The starting design is an 82-residue minibinder that lays two helices and an N-terminal loop against the 2,3-diphosphoglycerate-dependent phosphoglycerate mutase of Desulfobacterales. All structures and binding outcomes here are computer predictions, not measurements.

Target sequence: MIRLGLIRHARTPWNLEKKIQGSTDIPLSPEGKREAARWGALLASEPFDVILSSPLTRAKETSRLISDQMGIPLFFDTDLREQDFGDWEGRRITDIRQKDPKAIEFQESRGWEFCPPGGESRTRVLERISKVFEKAAKTFENQYILVVTHQSIIKILIYDALKRTFDPDETPLLKDYFLHDLIWDGKIQIQRINRLRLK

Starting binder sequence: EFKDLENGVKYSNKEMKDAFKLYKQLKELGFESKLALKISRLIVANFSDESAKELYEYLKKNKDITYDEFKKYALKYMKPKR

Predicted complex (target, then binder):
């Protein structure tokens, strides 16, 4: 059994431009670096034992700044990387909707089979991220892990635990830039979503 | 020259387990958290398990050592992993 606290990386220039990042390795903006440092100070009061992070530059920079503040070990796992959005990467979601609204509508209707052309399905992502926690439970037994990852990863984990189907009519659950508390004991169990707002 | 795990060199599962274990052991000895982190990563990245045990025993006897002093000792008396 391991305890998990999930956060996403701090802001990049593409967050500000509202561009889809996926596997594209965009670094933090100068403001994003300042955010990550502030998050480190905020999270220092939490009893995390270790940080497990996506190796994508934006997550790596976030987790390093947090680790510097907290003085706890930081490790990387490639399976914590963002969903590959394929042909949509670098494009604004609003531009895709304007130019080809049926493309977005079609993919959103597919639920777990949502898969941008040339990218990954949500099902494929769930499969790889489940292996992260199987390994982490063996390595960090009974530890409290801060997981620094991406929006799709957090959403996929939580929606799987809640048995959601990614119905486009569902009420949104997750607030941006919050700490979410989970437990892994062979499967994800939700302790509290949206527990702590990261400023 | 030592490998630098702090700059994003990916840990193997064994390196991750060993680094975490050594970090905890150094903290139990009273090492400051950031120093314990730096030393544990240096040892795991660059030395065999046998050498790591010897370096740990040295650290038990030299708790006031700085990171630079430890690096000089480790380089001088130990061989890196192949």
């Amino acid at each position: 059994m391991i305890r998990l606290g999930l956060i996403r990386h701090a802001r990049t220039p593409w967050n500000l431009e509202k561009k889809i990042q996926g596997s594209t390795d965009i670094p933090l903006s100068p403001e994003g670096k300042r955010e990550a440092a502030r998050w480190g100070a905020l999270l220092a009061s939490e009893p995390f034992d270790v940080i497990l992070s996506s190796p994508l530059t934006r997550a790596k920079e976030t987790s390093r700044l947090i680790s510097d503040q907290m003085g706890i070990p930081l490790f990387f796992d490639t399976d914590l990387r963002e969903q590959d959005f394929g042909d949509w990467e670098g494009r604004r979601i609003t531009d895709i909707r304007q130019k080809d609204p049926k493309a977005i509508e079609f993919q959103e209707s597919r639920g777990w089979e949502f898969c941008p052309p040339g990218g990954e399905s949500r099902t494929r992502v769930l499969e790889r991220i489940s292996k992260v926690f199987e390994k982490a439970a063996k390595t960090f037994e009974n530890q409290y892990i801060l997981v620094v990852t991406h929006q799709s990863i957090i959403k996929i984990l939580i929606y799987d635990a809640l048995k959601r189907t990614f119905d486009p009519d569902e009420t949104p659950l997750l607030k941006d830039y919050f700490l979410h508390d989970l437990i892994w004991d062979g499967k994800i169990q939700i302790q509290r979503i949206n527990r702590l707002r990261l400023k | 020259e030592f490998k630098d795990l702090e700059n994003g060199v990916k840990y193997s599962n064994k390196e991750m387990k060993d680094a975490f274990k050594l970090y905890k052991q150094l903290k139990e000895l009273g090492f400051e958290s950031k120093l314990a982190l730096k030393i544990s990563r240096l040892i795991v990245a660059n030395f065999s398990d046998e050498s790591a045990k010897e370096l740990y025993e040295y650290l038990k006897k030299n708790k006031d050592i700085t990171y630079d002093e430890f690096k000089k000792y480790a380089l001088k008396y130990m061989k890196p992993k192949r």

The binder's first helix covers a hydrophobic patch. Its Met16 and Ala19, with Tyr11 from the loop, gather around target Phe75, while its Phe20 and Tyr23 rest near target Pro73. From the second helix, Lys34 and Arg41 form hydrogen bonds to exposed target backbone. Each step mutates the parent, meaning the best design so far, and mutations always refer to the binder.

The first step is M16Y, which replaces a methionine lying against target Phe75 and Phe140. The mutation is predicted to make binding weaker, and the parent stays. The variant cannot be placed reliably on the target, so its contacts are unknown. A rigid ring may fit poorly where a flexible chain can bend between two phenylalanines.

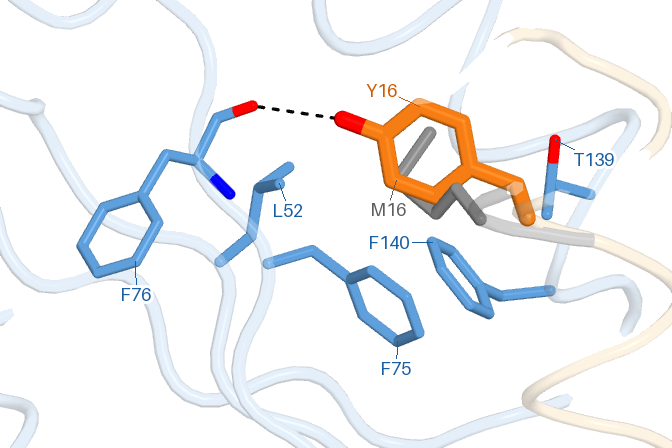
M16Y near target Phe75 and Phe140, with the old side chain in gray, the new one in orange and target residues in blue. Dashes in these pictures mark polar contacts in a single prediction; only those that persist from model to model count as bonds in the text.

Step two is L5K/L37T. Binder Leu5 has no lasting partner, whereas Leu37, in the second helix, touches target Ile72 and Pro73. The prediction is a gain in affinity, and the variant becomes the parent. Thr37 still meets target Ile72 and adds a hydrogen bond to the backbone of Gly71, against which binder Lys34 now settles. Lys5 remains free, and binder Glu6 and Tyr23 lose their hydrogen bonds. Threonine's methyl and hydroxyl groups plausibly suit this mix of nonpolar surface and open backbone, although neither mutation is tested alone.

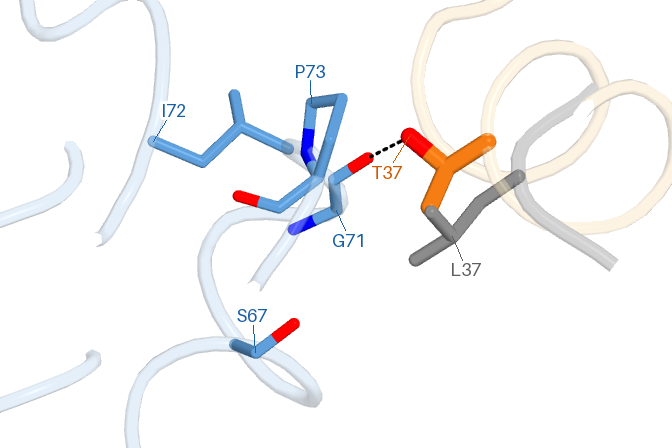
L37T beside target Gly71, Ile72 and Pro73.

Step three, Y11A/R41A, shortens the tyrosine on target Phe75 and an arginine that now only grazes target Pro73 and Leu74. One would expect this variant to bind about as tightly as the parent, which is retained. Ala11 just brushes target Phe76, and Ala41 makes no consistent contact. Either both long side chains contribute little, or the effects of removing them cancel.

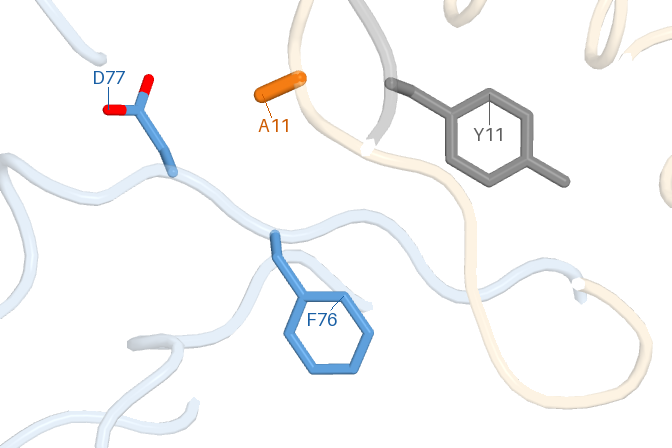
Y11A near target Phe76 and Asp77, with the old binder superimposed on the new pose.

Step four is K17N/Y23F/T37S. In the parent, Lys17 skims target Thr139, Tyr23 lies on target Pro73, and Thr37 engages target Gly71 and Ile72. Should these mutations be adopted, the target is predicted to be held far more weakly, so they are set aside. No dependable complex emerges. The lost tyrosine hydroxyl or threonine methyl could matter, but the three changes cannot be separated.

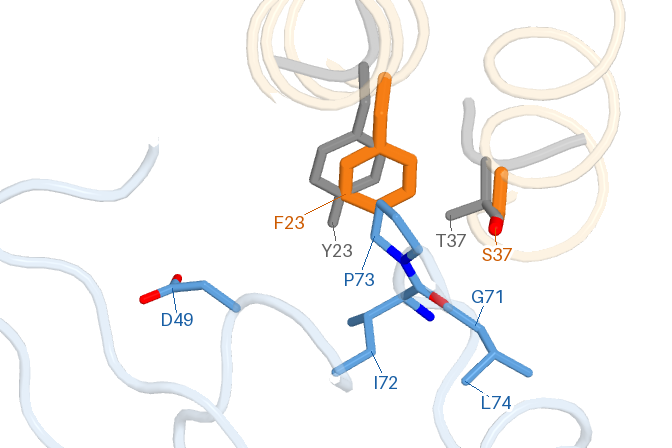
Y23F and T37S around target Gly71, Ile72 and Pro73.

Step five, K10I/Y11W/N13Q, alters the stretch where the loop enters the first helix. Binder Lys10 and Asn13 lightly touch target Thr78 and Lys135, respectively, and Tyr11 rests on target Phe75. Predicted binding improves greatly, and all three mutations pass into the parent. Ile10 packs against target Phe76 and Thr78, Trp11 keeps the contact with Phe75, and Gln13 lies along target Lys135 while hydrogen bonding to Thr139. Binder Lys34 slips off target Gly71. More buried nonpolar surface and a longer polar reach are likely reasons for the gain, with the credit belonging to the set.

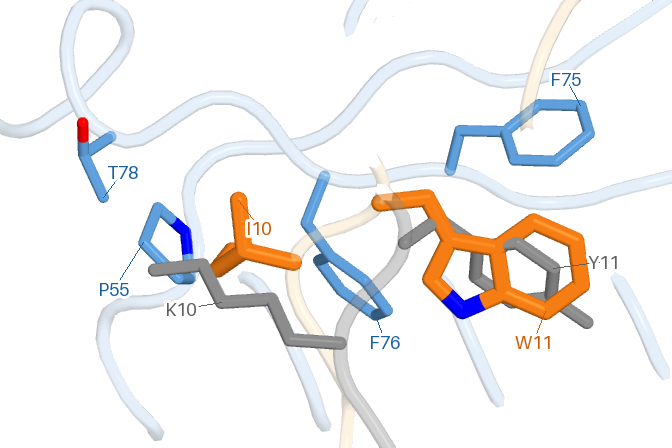
K10I and Y11W with target Pro55, Phe75, Phe76 and Thr78.

Step six is M16Q/K24Y. Binder Met16 spans target Phe75 and Phe140, while Lys24, farther along the helix, scarcely reaches target Gln143. For this variant the modelled interface binds worse, and the parent stands. Gln16 keeps Phe75 but loses Phe140, and Tyr24 finds no regular partner. Glutamine is close to methionine in length, so its polarity may be the difficulty, though the second mutation could contribute.

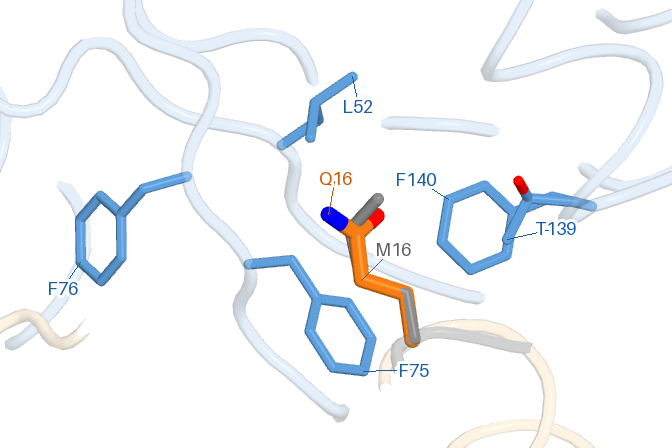
M16Q beside target Phe75 and Phe140.

Step seven, S33Y/R41K, turns to the second helix, where Ser33 sits against target Gly71 and Arg41 no longer has a stable contact. The pair makes computed binding much weaker and is dropped. Yet Tyr33 retains Gly71 and bonds to the backbone of target Asp68, while Lys41 bonds to the backbone of target Leu74 and touches Phe75. Binder Ile10, however, loses target Phe76. The added contacts may come at the expense of more valuable packing in the loop.

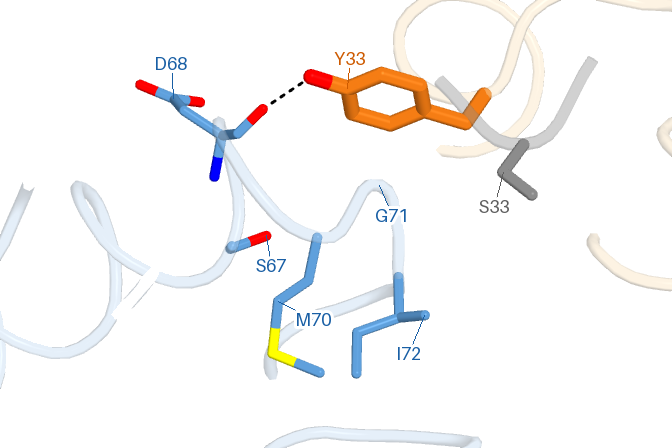
S33Y near target Asp68, Met70 and Gly71.

Step eight is Q13N/Y23L. The parent's Gln13 meets target Lys135 and Thr139, and its Tyr23 covers target Pro73. The prediction reads as a large loss in affinity, leaving the parent unchanged. No trustworthy binding arrangement is found. Because earlier designs dock with Asn13, suspicion falls on removing the aromatic ring from the proline, but shortening the glutamine may also be costly.

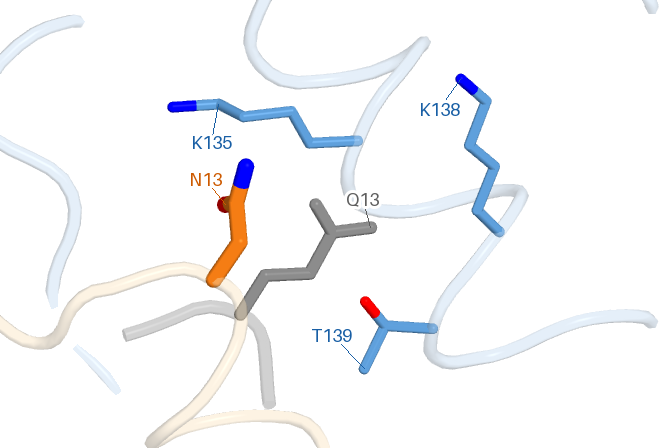
Q13N with target Lys135, Lys138 and Thr139.

Step nine, R41D, reverses the charge of a second-helix residue that has no persistent target contact. The variant is expected to bind more tightly than the parent, and takes its place. Asp41 is no more engaged than the arginine, and the new contacts appear in the loop. Binder Lys5 and Asn7 bond to the backbones of target Leu74 and Lys60, respectively, and Ile10 extends to target Asp77. The effect seems indirect: exchanging a long cation for a short anion may give Lys5 room and a more favorable charge environment beside the target strand.

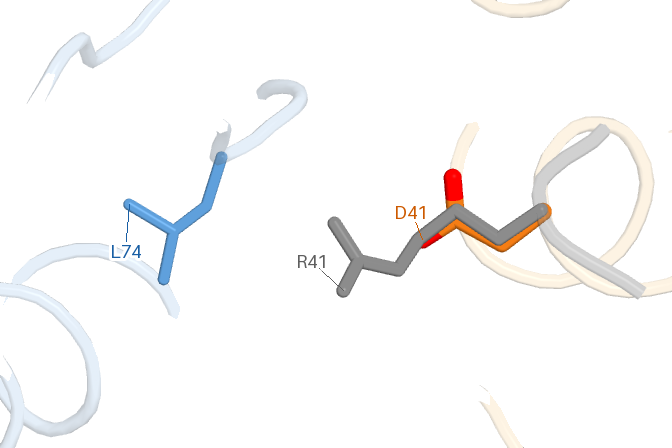
R41D shown with target Leu74.

Step ten is N7Q/M16D/K34A. Binder Asn7 engages target Lys60 and Arg64, Met16 occupies the phenylalanine patch, and Lys34 bonds to the backbone of target Asp68. Were these mutations adopted, the predicted hold on the target would be far weaker, so the parent is kept. The binder shifts, with Asp16 forming salt bridges to target Lys60 and Arg64 and touching Phe76. Gln7 and Ala34 disengage, while Ile10 and Trp11 lose packing. A carboxylate is costly to bury and may drive this rearrangement, for which the salt bridges apparently do not compensate.

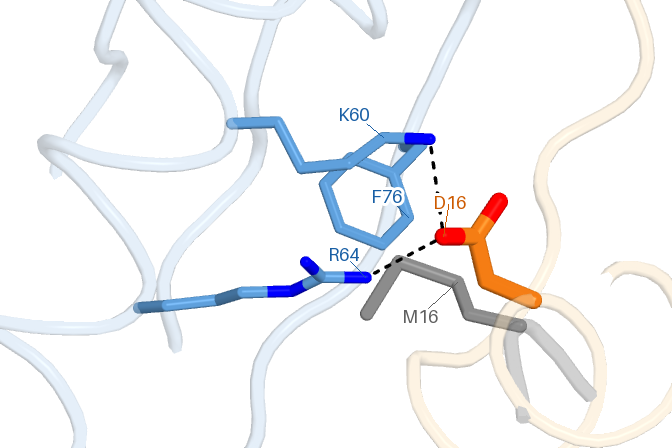
M16D with target Lys60, Arg64 and Phe76, the old binder overlaid on the new pose.

Step eleven, M16H/F20Y/Y23M, changes one face of the first helix. Met16 contacts target Phe75 and Phe140, Phe20 nestles among target Asp49, Val50, Phe140 and Gln143, and Tyr23 meets target Pro73. Predicted binding worsens sharply, and the variant is discarded. Its position on the target is too uncertain to assign contacts. Adding polar groups at two hydrophobic sites while removing a ring at a third probably disrupts the core.

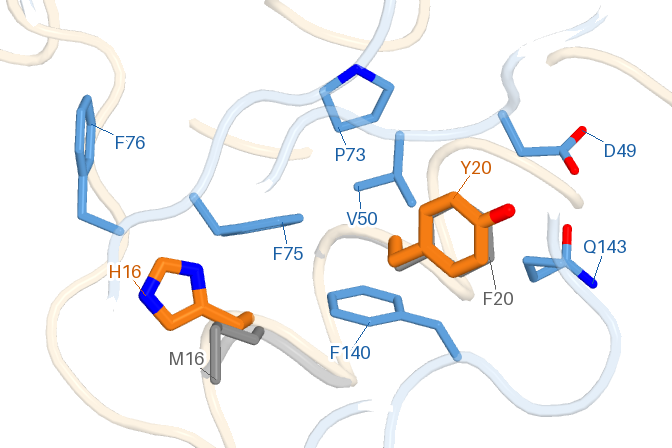
F20Y and M16H near target Val50, Phe75 and Phe140, with the variant superimposed on the earlier design's pose.

Step twelve is N7W/V9L/K17H. Binder Asn7 bonds to the backbone of target Lys60 and leans on Arg64, Val9 grazes target Phe76, and Lys17 grazes target Lys138 and Thr139. The resulting interface is computed to bind worse, and the parent remains. Trp7 lies against Lys60 and Arg64 without the hydrogen bond, and Leu9 and His17 stay marginal. Binder Ile10, Met16 and Lys34 also lose contacts, suggesting that extra bulk in the loop may unsettle the wider interface.

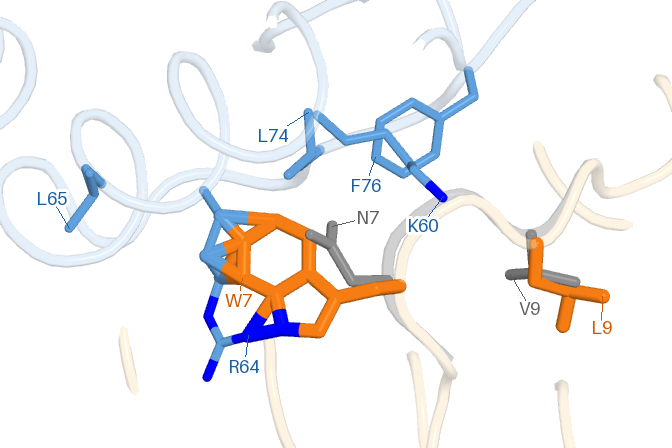
N7W and V9L near target Lys60, Arg64 and Phe76.

Step thirteen, K34R, replaces the lysine bonded to the backbone of target Asp68. It makes no real difference to predicted binding, so Lys34 is retained. Arg34 preserves that bond, adds one to the backbone of target Gln69 and touches Gly71. At the rim of an interface, such additions may merely replace equally good interactions with water.

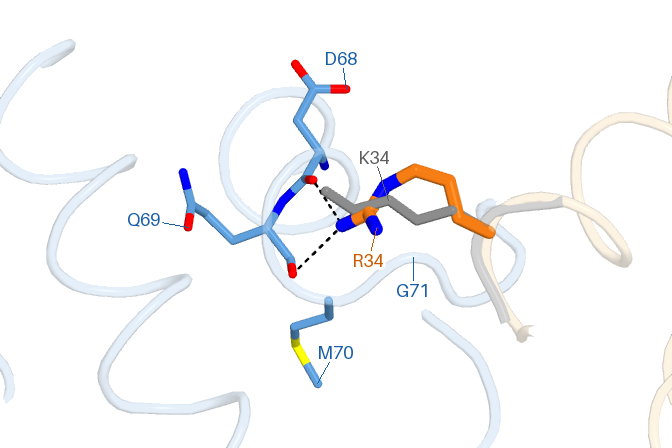
K34R beside target Asp68, Gln69 and Gly71.

Step fourteen is K5Y/M16Q. The parent's Lys5 bonds to the backbone of target Leu74, and its Met16 bridges target Phe75 and Phe140. The computed result is a large loss in affinity, and neither mutation is kept. Tyr5 has no lasting contact, and Gln16 again misses Phe140. Binder Asn7 rearranges its bond to target Lys60 and leaves Arg64, while Ile10 leaves target Asp77. A loosened loop probably compounds the cost of a polar residue in the core.

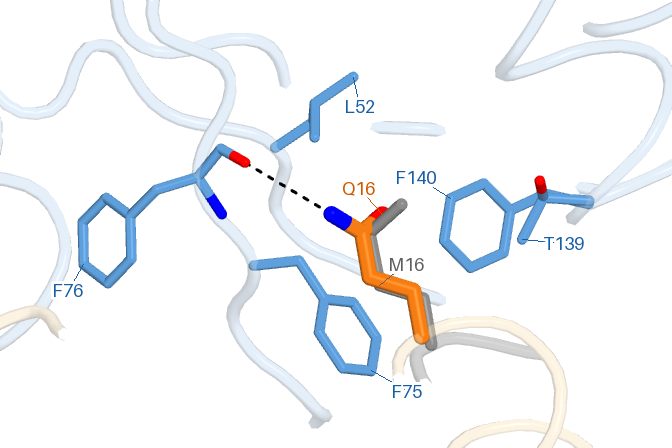
M16Q among target Leu52, Phe75 and Phe140.

Step fifteen is N7S/A19T/S33K. Binder Asn7 contacts target Lys60 and Arg64, Ala19 abuts target Phe75, and Ser33 skirts target Met70 and Gly71. One would expect this variant to bind far more weakly than the parent, which stays. Ser7 loses its partners, Thr19 still meets Phe75, and Lys33 remains peripheral. Binder Lys5 gains target Phe75, but Ile10 loses target Asp77. Serine may be too short to secure the loop, or threonine may crowd the phenylalanine.

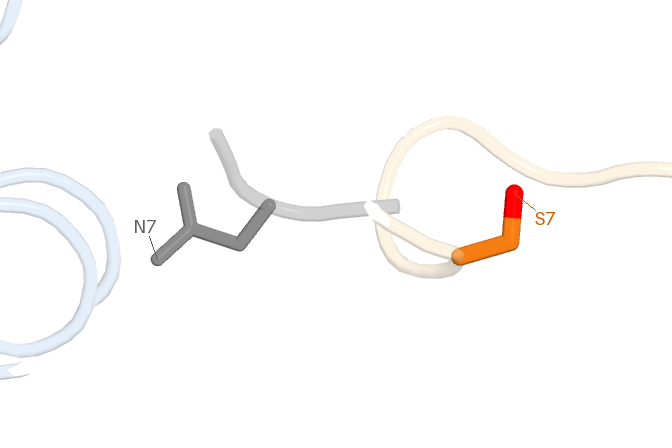
N7S with the old binder overlaid on the new pose and no target residue near enough to draw.

Step sixteen, I10R, replaces the loop isoleucine seated among target Pro55, Phe76, Asp77 and Thr78. Modelled binding worsens greatly, and Ile10 is kept. Arg10 makes only glancing contact with Thr78, and binder Asn7 releases target Lys60 and Arg64, although binder Glu6 gains a salt bridge to Arg64. As a single mutation, this is good evidence that the site prefers a compact hydrophobic side chain to a long, charged one.

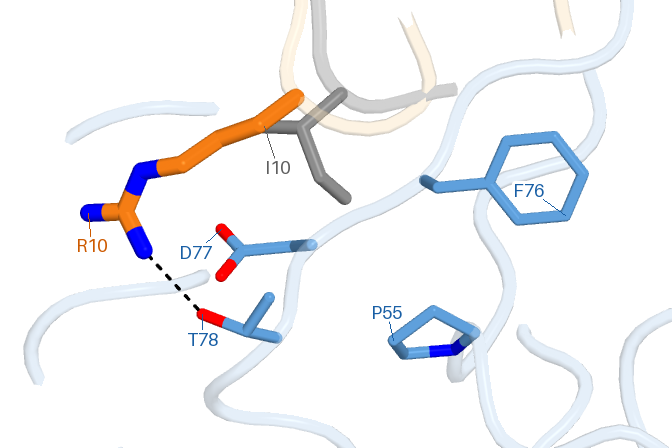
I10R with target Pro55, Phe76, Asp77 and Thr78.

The best design is the parent established in step nine. It carries L5K/K10I/Y11W/N13Q/L37T/R41D, has a confidently modelled interface, and is predicted to bind far better than the start.

Final binder sequence: EFKDKENGVIWSQKEMKDAFKLYKQLKELGFESKLATKISDLIVANFSDESAKELYEYLKKNKDITYDEFKKYALKYMKPKR

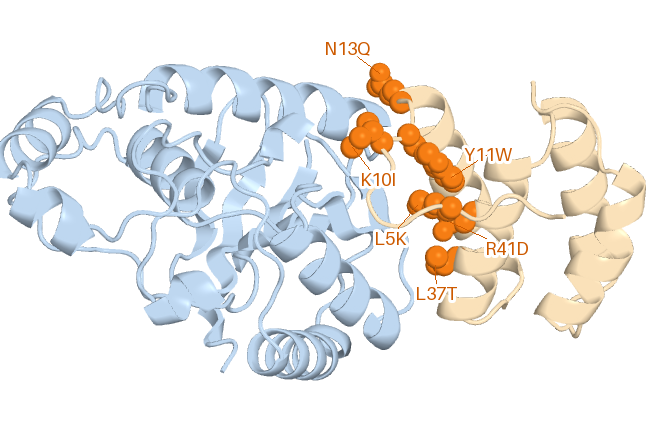
The whole final complex, with the target in pale blue, the binder in pale orange and side chains that differ from the start as orange spheres.

The predictions favor a binder that covers the target's hydrophobic strand and its neighbors closely. This calls for a branched nonpolar residue at position 10 against target Phe76, and a flexible nonpolar methionine at 16 between target Phe75 and Phe140. A small Ala19 and aromatic rings at 11, 20 and 23 complete the surface, although their individual contributions are not isolated.

Around this core, the favored polar residues mostly bond to target backbone: binder Lys5 to Leu74, Asn7 to Lys60, Lys34 to Asp68 and Thr37 to Gly71. Binder Gln13 reaches target Thr139, and aspartate is preferred to arginine at 41 even without direct contact. The predictions argue against polar, charged or bulky aromatic replacements at 16, against arginine at 10, and against added peripheral contacts that cost the loop its packing.